# Recognition of a bacterial cupin protein by a nanobody

The target is a bacterial cupin domain-containing protein.

Target sequence: MSFENKYEVTSFNADINEFKVQAIFNDSYSKEIQILMPKGSMMQEHSAPAPIIVQVLKGEIDFIIDNKANNLKEFDCIRVKANIAHSLIAKDNSIIRLSLFKNDTFSRVCSVKIKQ

Starting nanobody, numbered sequentially along the chain: QVQLVESGGGLVQAGGSLRLACIASGRTSSINAMAWFRQAPGKEREFVAAILWRSGSPYYGESVKGRFTISRDNAKNTVYLQMNRLKPEDTAVYFCAALRPFYGNLLKESSYDFWGQGTQVTVSS

Here is the predicted structure of the unmutated complex.
Amino acid sequence: MSFENKYEVTSFNADINEFKVQAIFNDSYSKEIQILMPKGSMMQEHSAPAPIIVQVLKGEIDFIIDNKANNLKEFDCIRVKANIAHSLIAKDNSIIRLSLFKNDTFSRVCSVKIKQ
Amino acid sequence: QVQLVESGGGLVQAGGSLRLACIASGRTSSINAMAWFRQAPGKEREFVAAILWRSGSPYYGESVKGRFTISRDNAKNTVYLQMNRLKPEDTAVYFCAALRPFYGNLLKESSYDFWGQGTQVTVSS
């Protein structure tokens, strides 16, 4: 999306029917991504080329680094350095906000294997 | 490549306990999670519990939460299901399953690559 107006109003709220990755803001100013994770869904181990911030807006997930599950509940946030491998599993239907930095891209997130 | 063998099933009275075991053999290094599913006659397989192999994190179906405990013994490549306060509706064939790729949905049988032959659990009133 091109950010040509003075401001944009939107919401990360959504129905959680299937696994979905959606860019909410995706331009030179910011890259903010919504991830919808139905209970039990998993994201394969992957890493980002730049730091990321992951926040649980609804639900509960396990954020897994070095085989350690970091349990994140609603409002909880984890910040991860570049090139640190991680995987995710939803313990409940979850809405996740993912912030990308620097030259990281929405398309990289879409390439993470998530077969249902 | 991976064989799963269940044991520990049987007949038990309502309110009783059973412990199921599932031993994995073969190319077990690729397993990322193991789970128990159950199937009552005429019904589809139902998710019971899963455990992530390396972290040990457990996941439970709503009908068994608080009553069943899944655990693992990495040295023996074995997963256990401790079933407490058993009810007649827990009567089913219990299947052990293993998931190789860490993607898909832990609750869905279609995500699991390997299956045991099952062990019968019967809970009488």

Nothing here has been tested in the laboratory: all structures and all effects on binding are a model's predictions.

## CDR3 along the target's strand and tail

The first mutant combines N105Q and L106I in CDR3. The binder's Asn105 hydrogen-bonds to the backbone of target Lys39 and rests against Gly40 and Ser41, while its Leu106 pairs backbones with Gly40 and also touches Met42 and Ile89. The calculation disfavors the pair, and the model cannot place the mutant reliably. A longer amide or a β-branched side chain may fit this strand poorly, but the effects cannot be separated. The starting design remains the baseline, the best so far, on which each mutant is built.

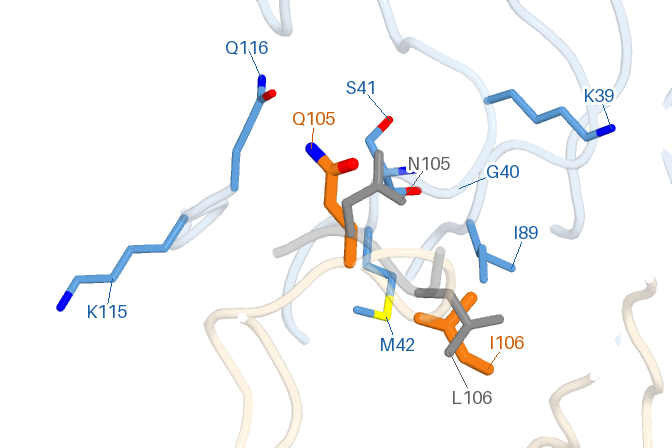
N105Q and L106I laid onto the baseline pose near Lys39, Gly40 and Met42, with old side chains gray, new ones orange and target residues blue. Only one of the repeated predictions is pictured each time, with dashes for its possible hydrogen bonds; the description keeps to bonds found in a majority of the models.

Y103F removes the hydroxyl from binder Tyr103, which lies against target Gln44 and the tail residues Lys113, Ile114 and Lys115. Predicted binding is weaker, and the binding mode becomes uncertain. The tyrosine shows no hydrogen bond to the target, so its contacts do not explain the loss.

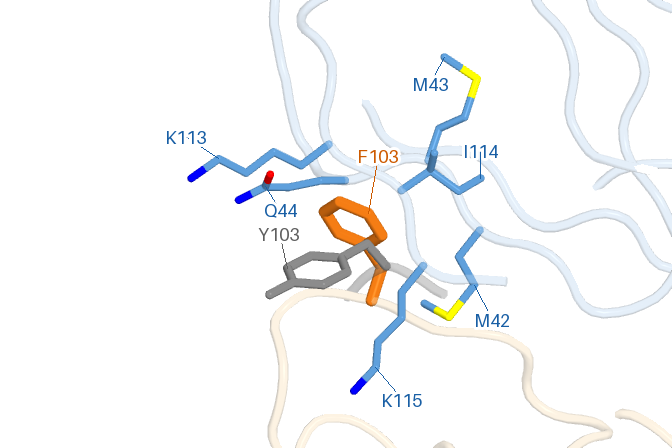
Y103F beside target Gln44, Lys113, Ile114 and Lys115.

G104S adds a side chain to binder Gly104, whose backbone hydrogen-bonds to those of target Met42 and Lys115. This mutant is less likely to bind, by the model, and has no dependable placement. Glycine allows close approach and unusual backbone angles, and either may be needed between the target's strand and tail.

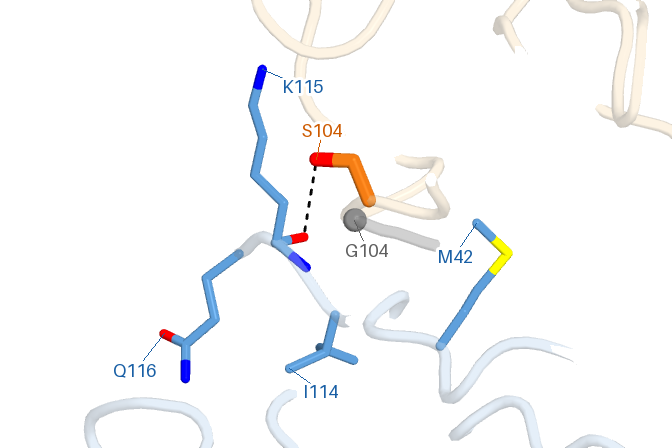
G104S with target Met42, Ile114 and Lys115.

## The CDR2 tip and the CDR3 loop

S55A and P101K are made together. Binder Ser55, in CDR2, only grazes target Asn67, and binder Pro101, in CDR3, has no lasting contact. The calculation strongly favors this mutant, which becomes the baseline. Ala55 brushes target Asn67 and Ala69, and Lys101 finds no stable partner, but nearby binder residues engage further: Phe102 reaches Ile89, Tyr103 reaches Gln116, and Gly104 forms a backbone bond with Ile114. Removing the rigid proline may let CDR3 settle, although neither edit is tested alone.

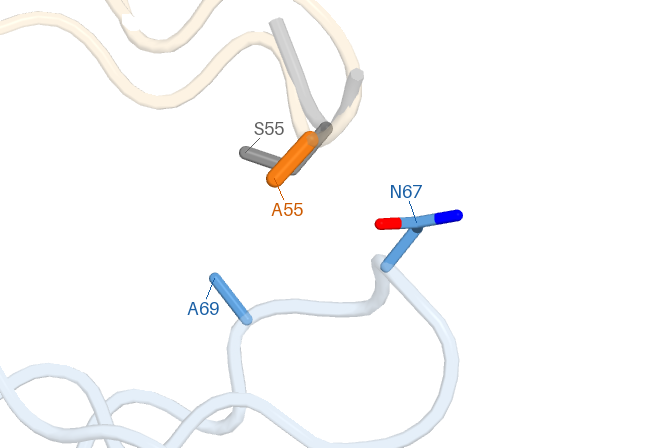
S55A near target Asn67 and Ala69.

N105G strips the side chain from binder Asn105, the residue bonded to the backbone of target Lys39. The edit is predicted to be highly damaging, and no convincing complex emerges. The lost amide and the added flexibility of consecutive glycines could both loosen the loop.

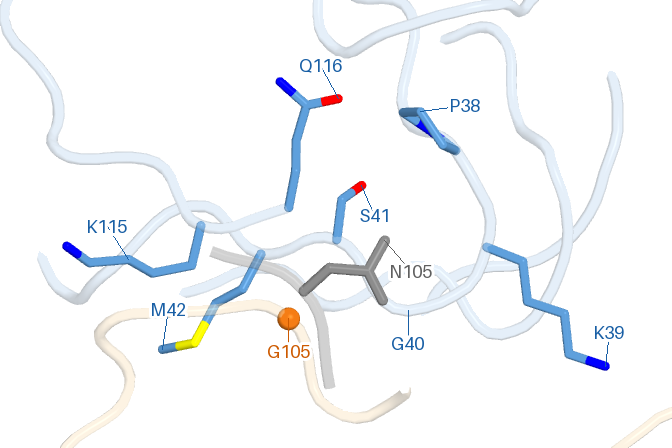
N105G beside target Lys39, Gly40 and Ser41.

The next mutant carries F102W and L107P. Binder Phe102 sits against target Met42, Ile64, Ser87 and Ile89 and pairs backbones with Gln44; binder Leu107 covers Lys39 and Gly40. Predicted binding is much weaker, with the docking left unresolved. Tryptophan may be too large for the patch, or proline may distort the loop next to its strand pairing.

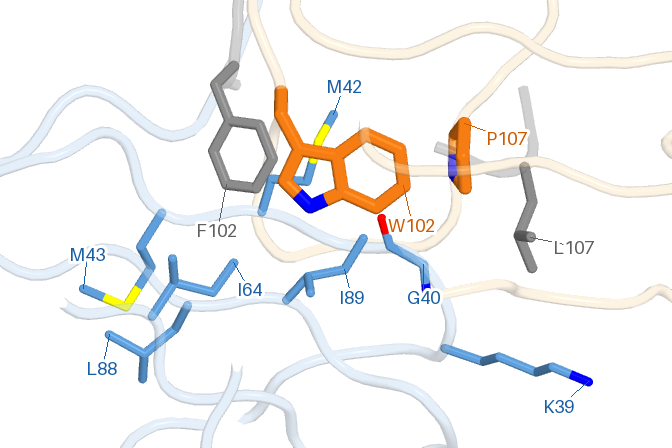
F102W and L107P laid onto the baseline pose near target Lys39, Gly40, Met42, Ile64 and Ile89.

A55D and N105E introduce acids at binder Ala55, lightly touching target Asn67 and Ala69, and at binder Asn105, bonded to Lys39. By the model, this mutant is far less likely to bind, and its position is uncertain. A glutamate side chain cannot donate a hydrogen bond as asparagine can, which may matter against the target's backbone, though Asp55 could share the blame.

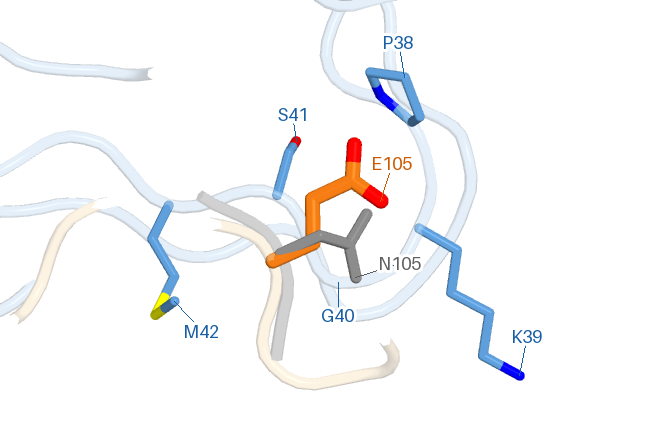
N105E laid onto the baseline pose beside target Lys39, Gly40 and Ser41.

## The patch around target Met42, Ile64 and Ile89

F102L replaces binder Phe102, whose ring spans target Met42, Ile64, Ser87 and Ile89, with a smaller aliphatic group. The calculation disfavors it. Leu102 keeps only Met42, and the backbone bond to Gln44 is gone. Elsewhere in the binder, Leu99 loses Met42, while Leu52 gains Ile89 and Pro58 a backbone bond to Lys91. Leucine seems to lack the breadth to cover this largely nonpolar patch.

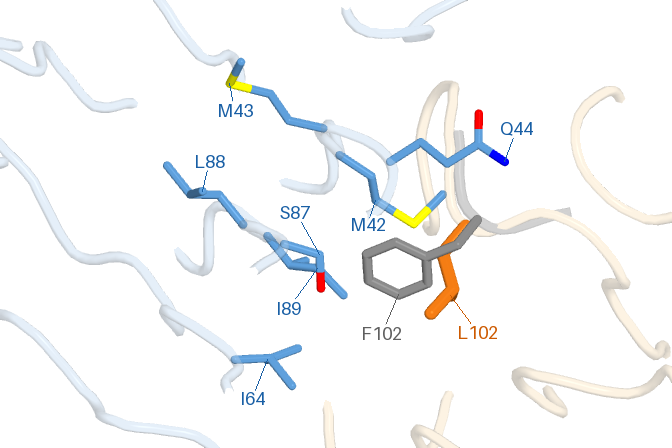
F102L with target Met42, Gln44, Ile64, Ser87 and Ile89.

F102Y instead adds a hydroxyl to the same ring, which rests on that patch in the baseline. Predicted binding is far weaker. Tyr102 touches only target Gln44, without the backbone bond, and binder Leu106 loses its packing against Gly40, although Leu52 again reaches Ile89. The hydroxyl probably finds neither room nor a polar partner, displacing the ring.

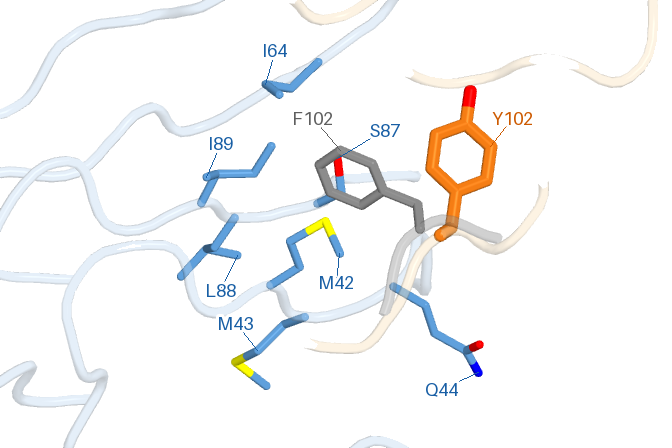
F102Y with target Met42, Gln44, Ile64, Ser87 and Ile89.

S57T and F102L together alter binder Ser57, which skims target Asp62 and Ala69, and again remove the ring from the patch. The pair is predicted to be damaging. Thr57 settles against Ala69, but Leu102 once more holds only Met42. Binder Gly104 also loses its bond to Ile114, and binder Leu106 its contact with Ile89. The threonine evidently does not make up for the missing ring.

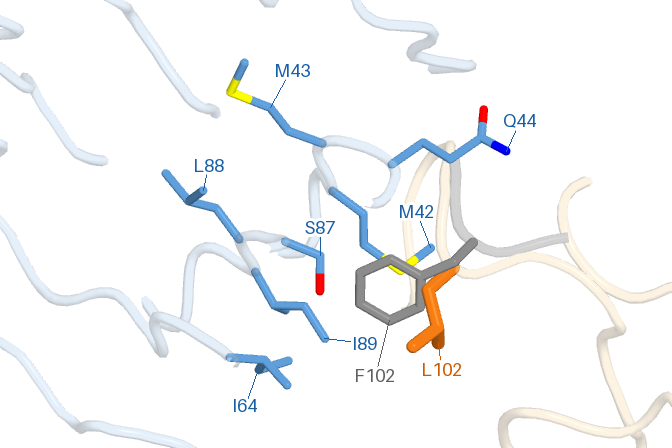
F102L near target Met42, Ile64 and Ile89.

## The target's C-terminal tail

G104V puts a branched side chain on binder Gly104, now bonded to the backbones of target Met42 and Ile114. The calculation strongly disfavors it and finds no trustworthy arrangement. As with serine, the likely difficulty is the space or backbone shape that a side chain demands.

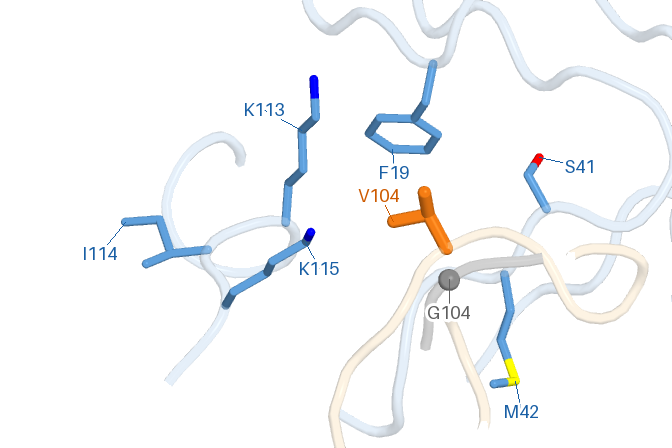
G104V with target Ser41, Met42, Ile114 and Lys115.

Y103I exchanges the ring of binder Tyr103, lying along target Gln44 and Lys113 through Gln116, for a branched aliphatic group. This edit is predicted to be advantageous and enters the baseline. Ile103 keeps the same partners. In the binder's CDR2, Leu52 gains Ile89 and Ser57 hydrogen-bonds to Asp62 and Lys91, while in CDR3 Phe102 gives up Ser87 and Leu106 gives up Ile89.

Position 103 thus appears to need neither a ring nor a hydroxyl. Isoleucine's preference for an extended backbone may suit the loop. Simple greasiness is a poor explanation, since phenylalanine was disfavored here, albeit on an earlier baseline.

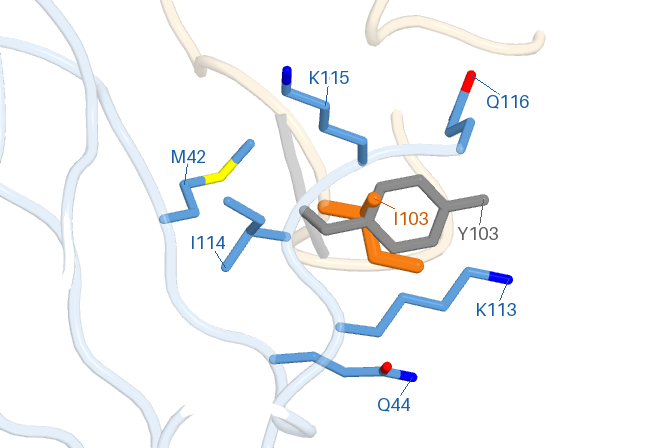
Y103I beside target Gln44 and Lys113 through Gln116.

## CDR2 across target Asp62, Ile89 and Lys91

Y59H is paired with N105E. Binder Tyr59 hydrogen-bonds to target Asp62 and leans on Ile89 and Lys91, and binder Asn105 still holds the backbone of Lys39. Predicted binding is much weaker, with no reliable geometry. The shorter histidine may not reach Asp62, but Glu105 has already appeared in a strongly disfavored mutant, so the cost of Y59H itself is unknown.

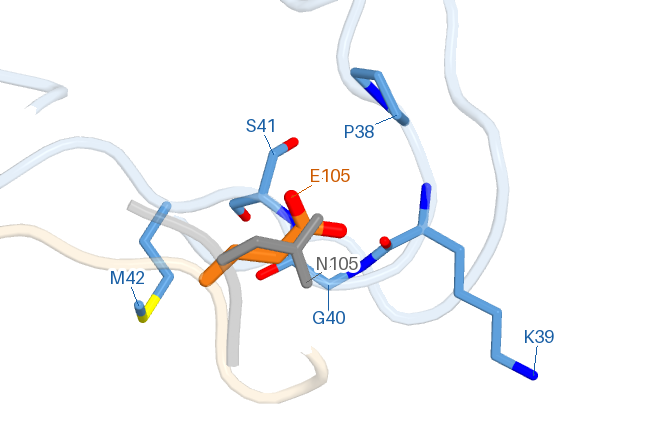
N105E laid onto the baseline pose near target Pro38 through Met42.

L52V and G104T shorten binder Leu52, which contacts target Ile64 and Ile89, and enlarge binder Gly104, bonded to Met42 and Ile114. The combination is predicted to be severely damaging, and the model settles on no clear complex. The results with serine and valine at 104 make threonine the likelier cause, though Val52 may also leave a gap.

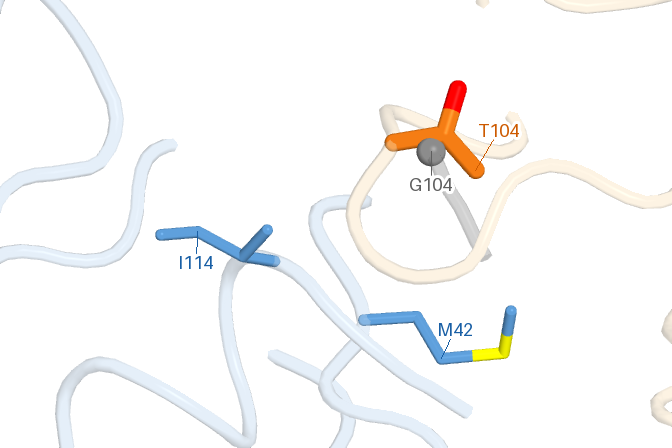
G104T with target Met42 and Ile114.

S57T returns alongside K101R. Binder Ser57 now hydrogen-bonds to target Asp62 and Lys91, whereas binder Lys101 just brushes Gln44. The mutant is less likely to bind, by the model. Arg101 stays equally peripheral, but Thr57 makes neither hydrogen bond and only skims Asp62 and Ala69. Binder Pro58 also loses its backbone bond to Lys91, although Phe102 gains contact with Ile64. These changes point toward position 57.

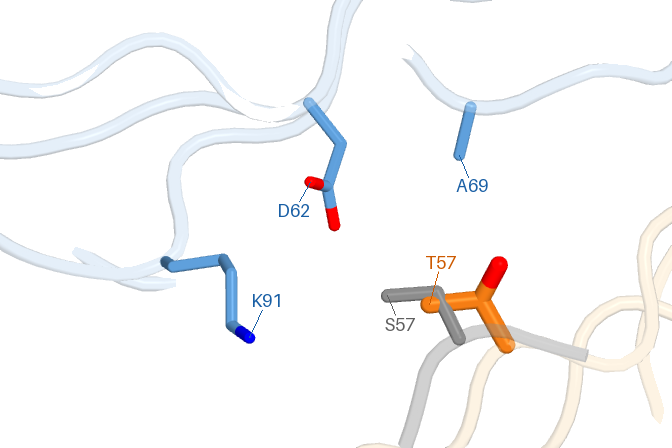
S57T near target Asp62, Ala69 and Lys91.

S57T alone isolates the effect of a methyl group on the serine bonded to target Asp62 and Lys91. The calculation disfavors this mutant too. Thr57 trades those bonds for contact with Ala69, and binder Ala55 moves against Asn67. Other binder hydrogen bonds disappear: Arg54 to Asn67, Pro58 to Lys91 and Gly104 to Ile114. The methyl probably turns the hydroxyl away from its partners and shifts CDR2.

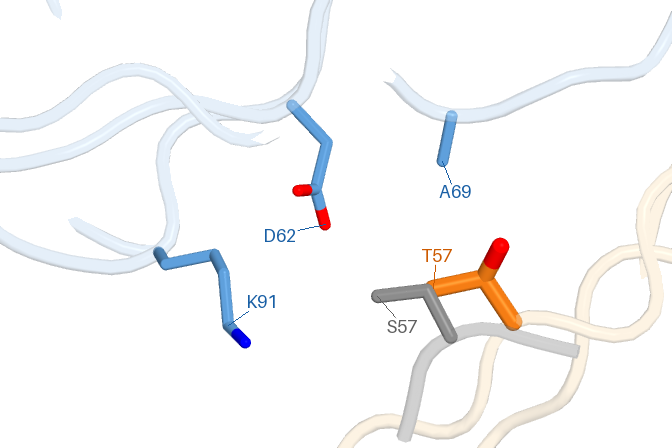
S57T on its own, with target Asp62, Ala69 and Lys91.

## Around target Ile89 and Met42

A33M lengthens binder Ala33, a CDR1 residue with no persistent target contact. Predicted binding is stronger, and the edit joins the baseline. Met33 only just reaches target Ile89, but binder Phe102 regains Ile64 and Ser87. The flexible, nonpolar methionine may act indirectly, filling space that helps seat the ring.

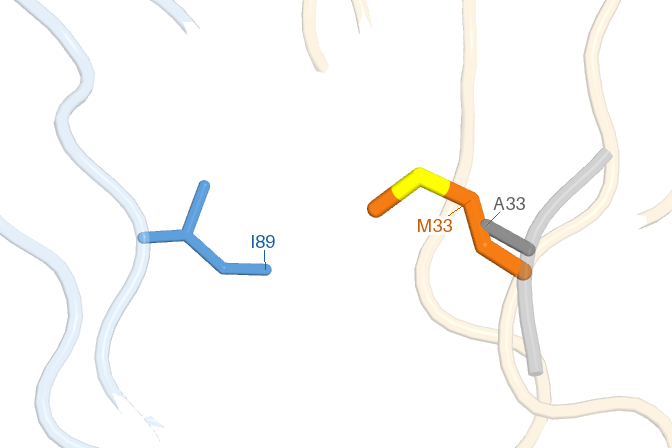
A33M near target Ile89.

P58V and G104Y change binder Pro58, whose backbone bonds to target Lys91, and binder Gly104, bonded to Met42 and Ile114. This mutant is much less likely to bind, by the model, and is not kept. Val58 preserves its bond. Tyr104 keeps Met42 and leans on Lys115, and binder Ile103 gains a backbone bond to Lys115, but the bond to Ile114 is lost. So are the binder's contacts from Ser57 to Asp62, Leu99 to Met42 and Phe102 to Ile64. A bulky residue at 104 may disturb the fit against the tail, though P58V could contribute.

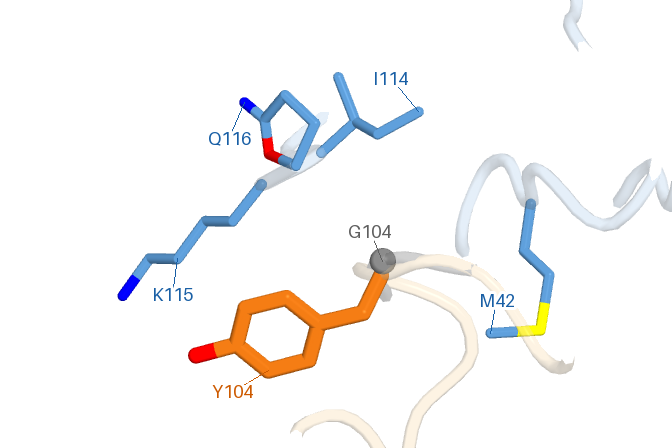
G104Y with target Met42, Ile114, Lys115 and Gln116.

## What the target asks of a binder

The best design carries A33M, S55A, P101K and Y103I. The calculation favors it greatly over the start and models its interface with confidence.

Final sequence: QVQLVESGGGLVQAGGSLRLACIASGRTSSINMMAWFRQAPGKEREFVAAILWRAGSPYYGESVKGRFTISRDNAKNTVYLQMNRLKPEDTAVYFCAALRKFIGNLLKESSYDFWGQGTQVTVSS

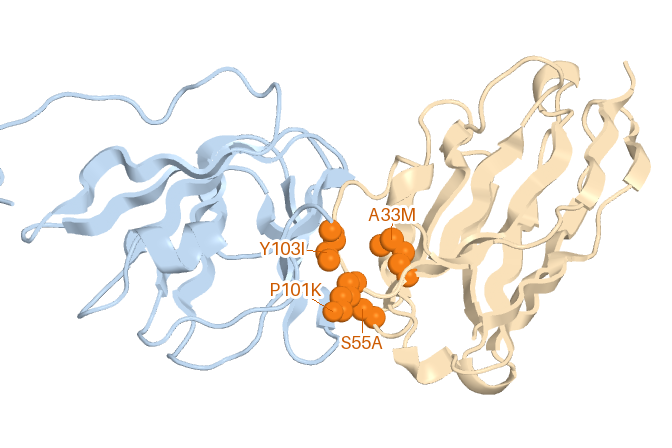
The whole final complex, with the target pale blue, the binder pale orange and side chains that differ from the start as orange spheres.

The predictions favor a CDR3 that joins the target through its backbone, with binder Phe102 bonded to Gln44, Gly104 to Met42 and Ile114, and Leu106 to Gly40. They favor phenylalanine at 102 for the nonpolar patch, isoleucine at 103 along the tail, glycine at 104, and asparagine at 105 for the backbone of Lys39. Leucines at binder positions 52, 99, 106 and 107 supply the surrounding packing.

In CDR2, the favored arrangement has Ser57 and Tyr59 offering hydroxyls to target Asp62, Arg54 bonding to Asn67, and the Pro58 backbone bonding to Lys91. Binder Glu62, never varied, forms a salt bridge with target Lys39. At the margins, the model prefers methionine at 33 and the combination of Ala55 and Lys101, apparently because they improve their neighbors' fit.

The predictions argue against leucine or tyrosine at 102, phenylalanine at 103 and threonine at 57. Every mutant that replaces Gly104 or Asn105 is also disfavored, so even small or chemically similar substitutions there look best avoided.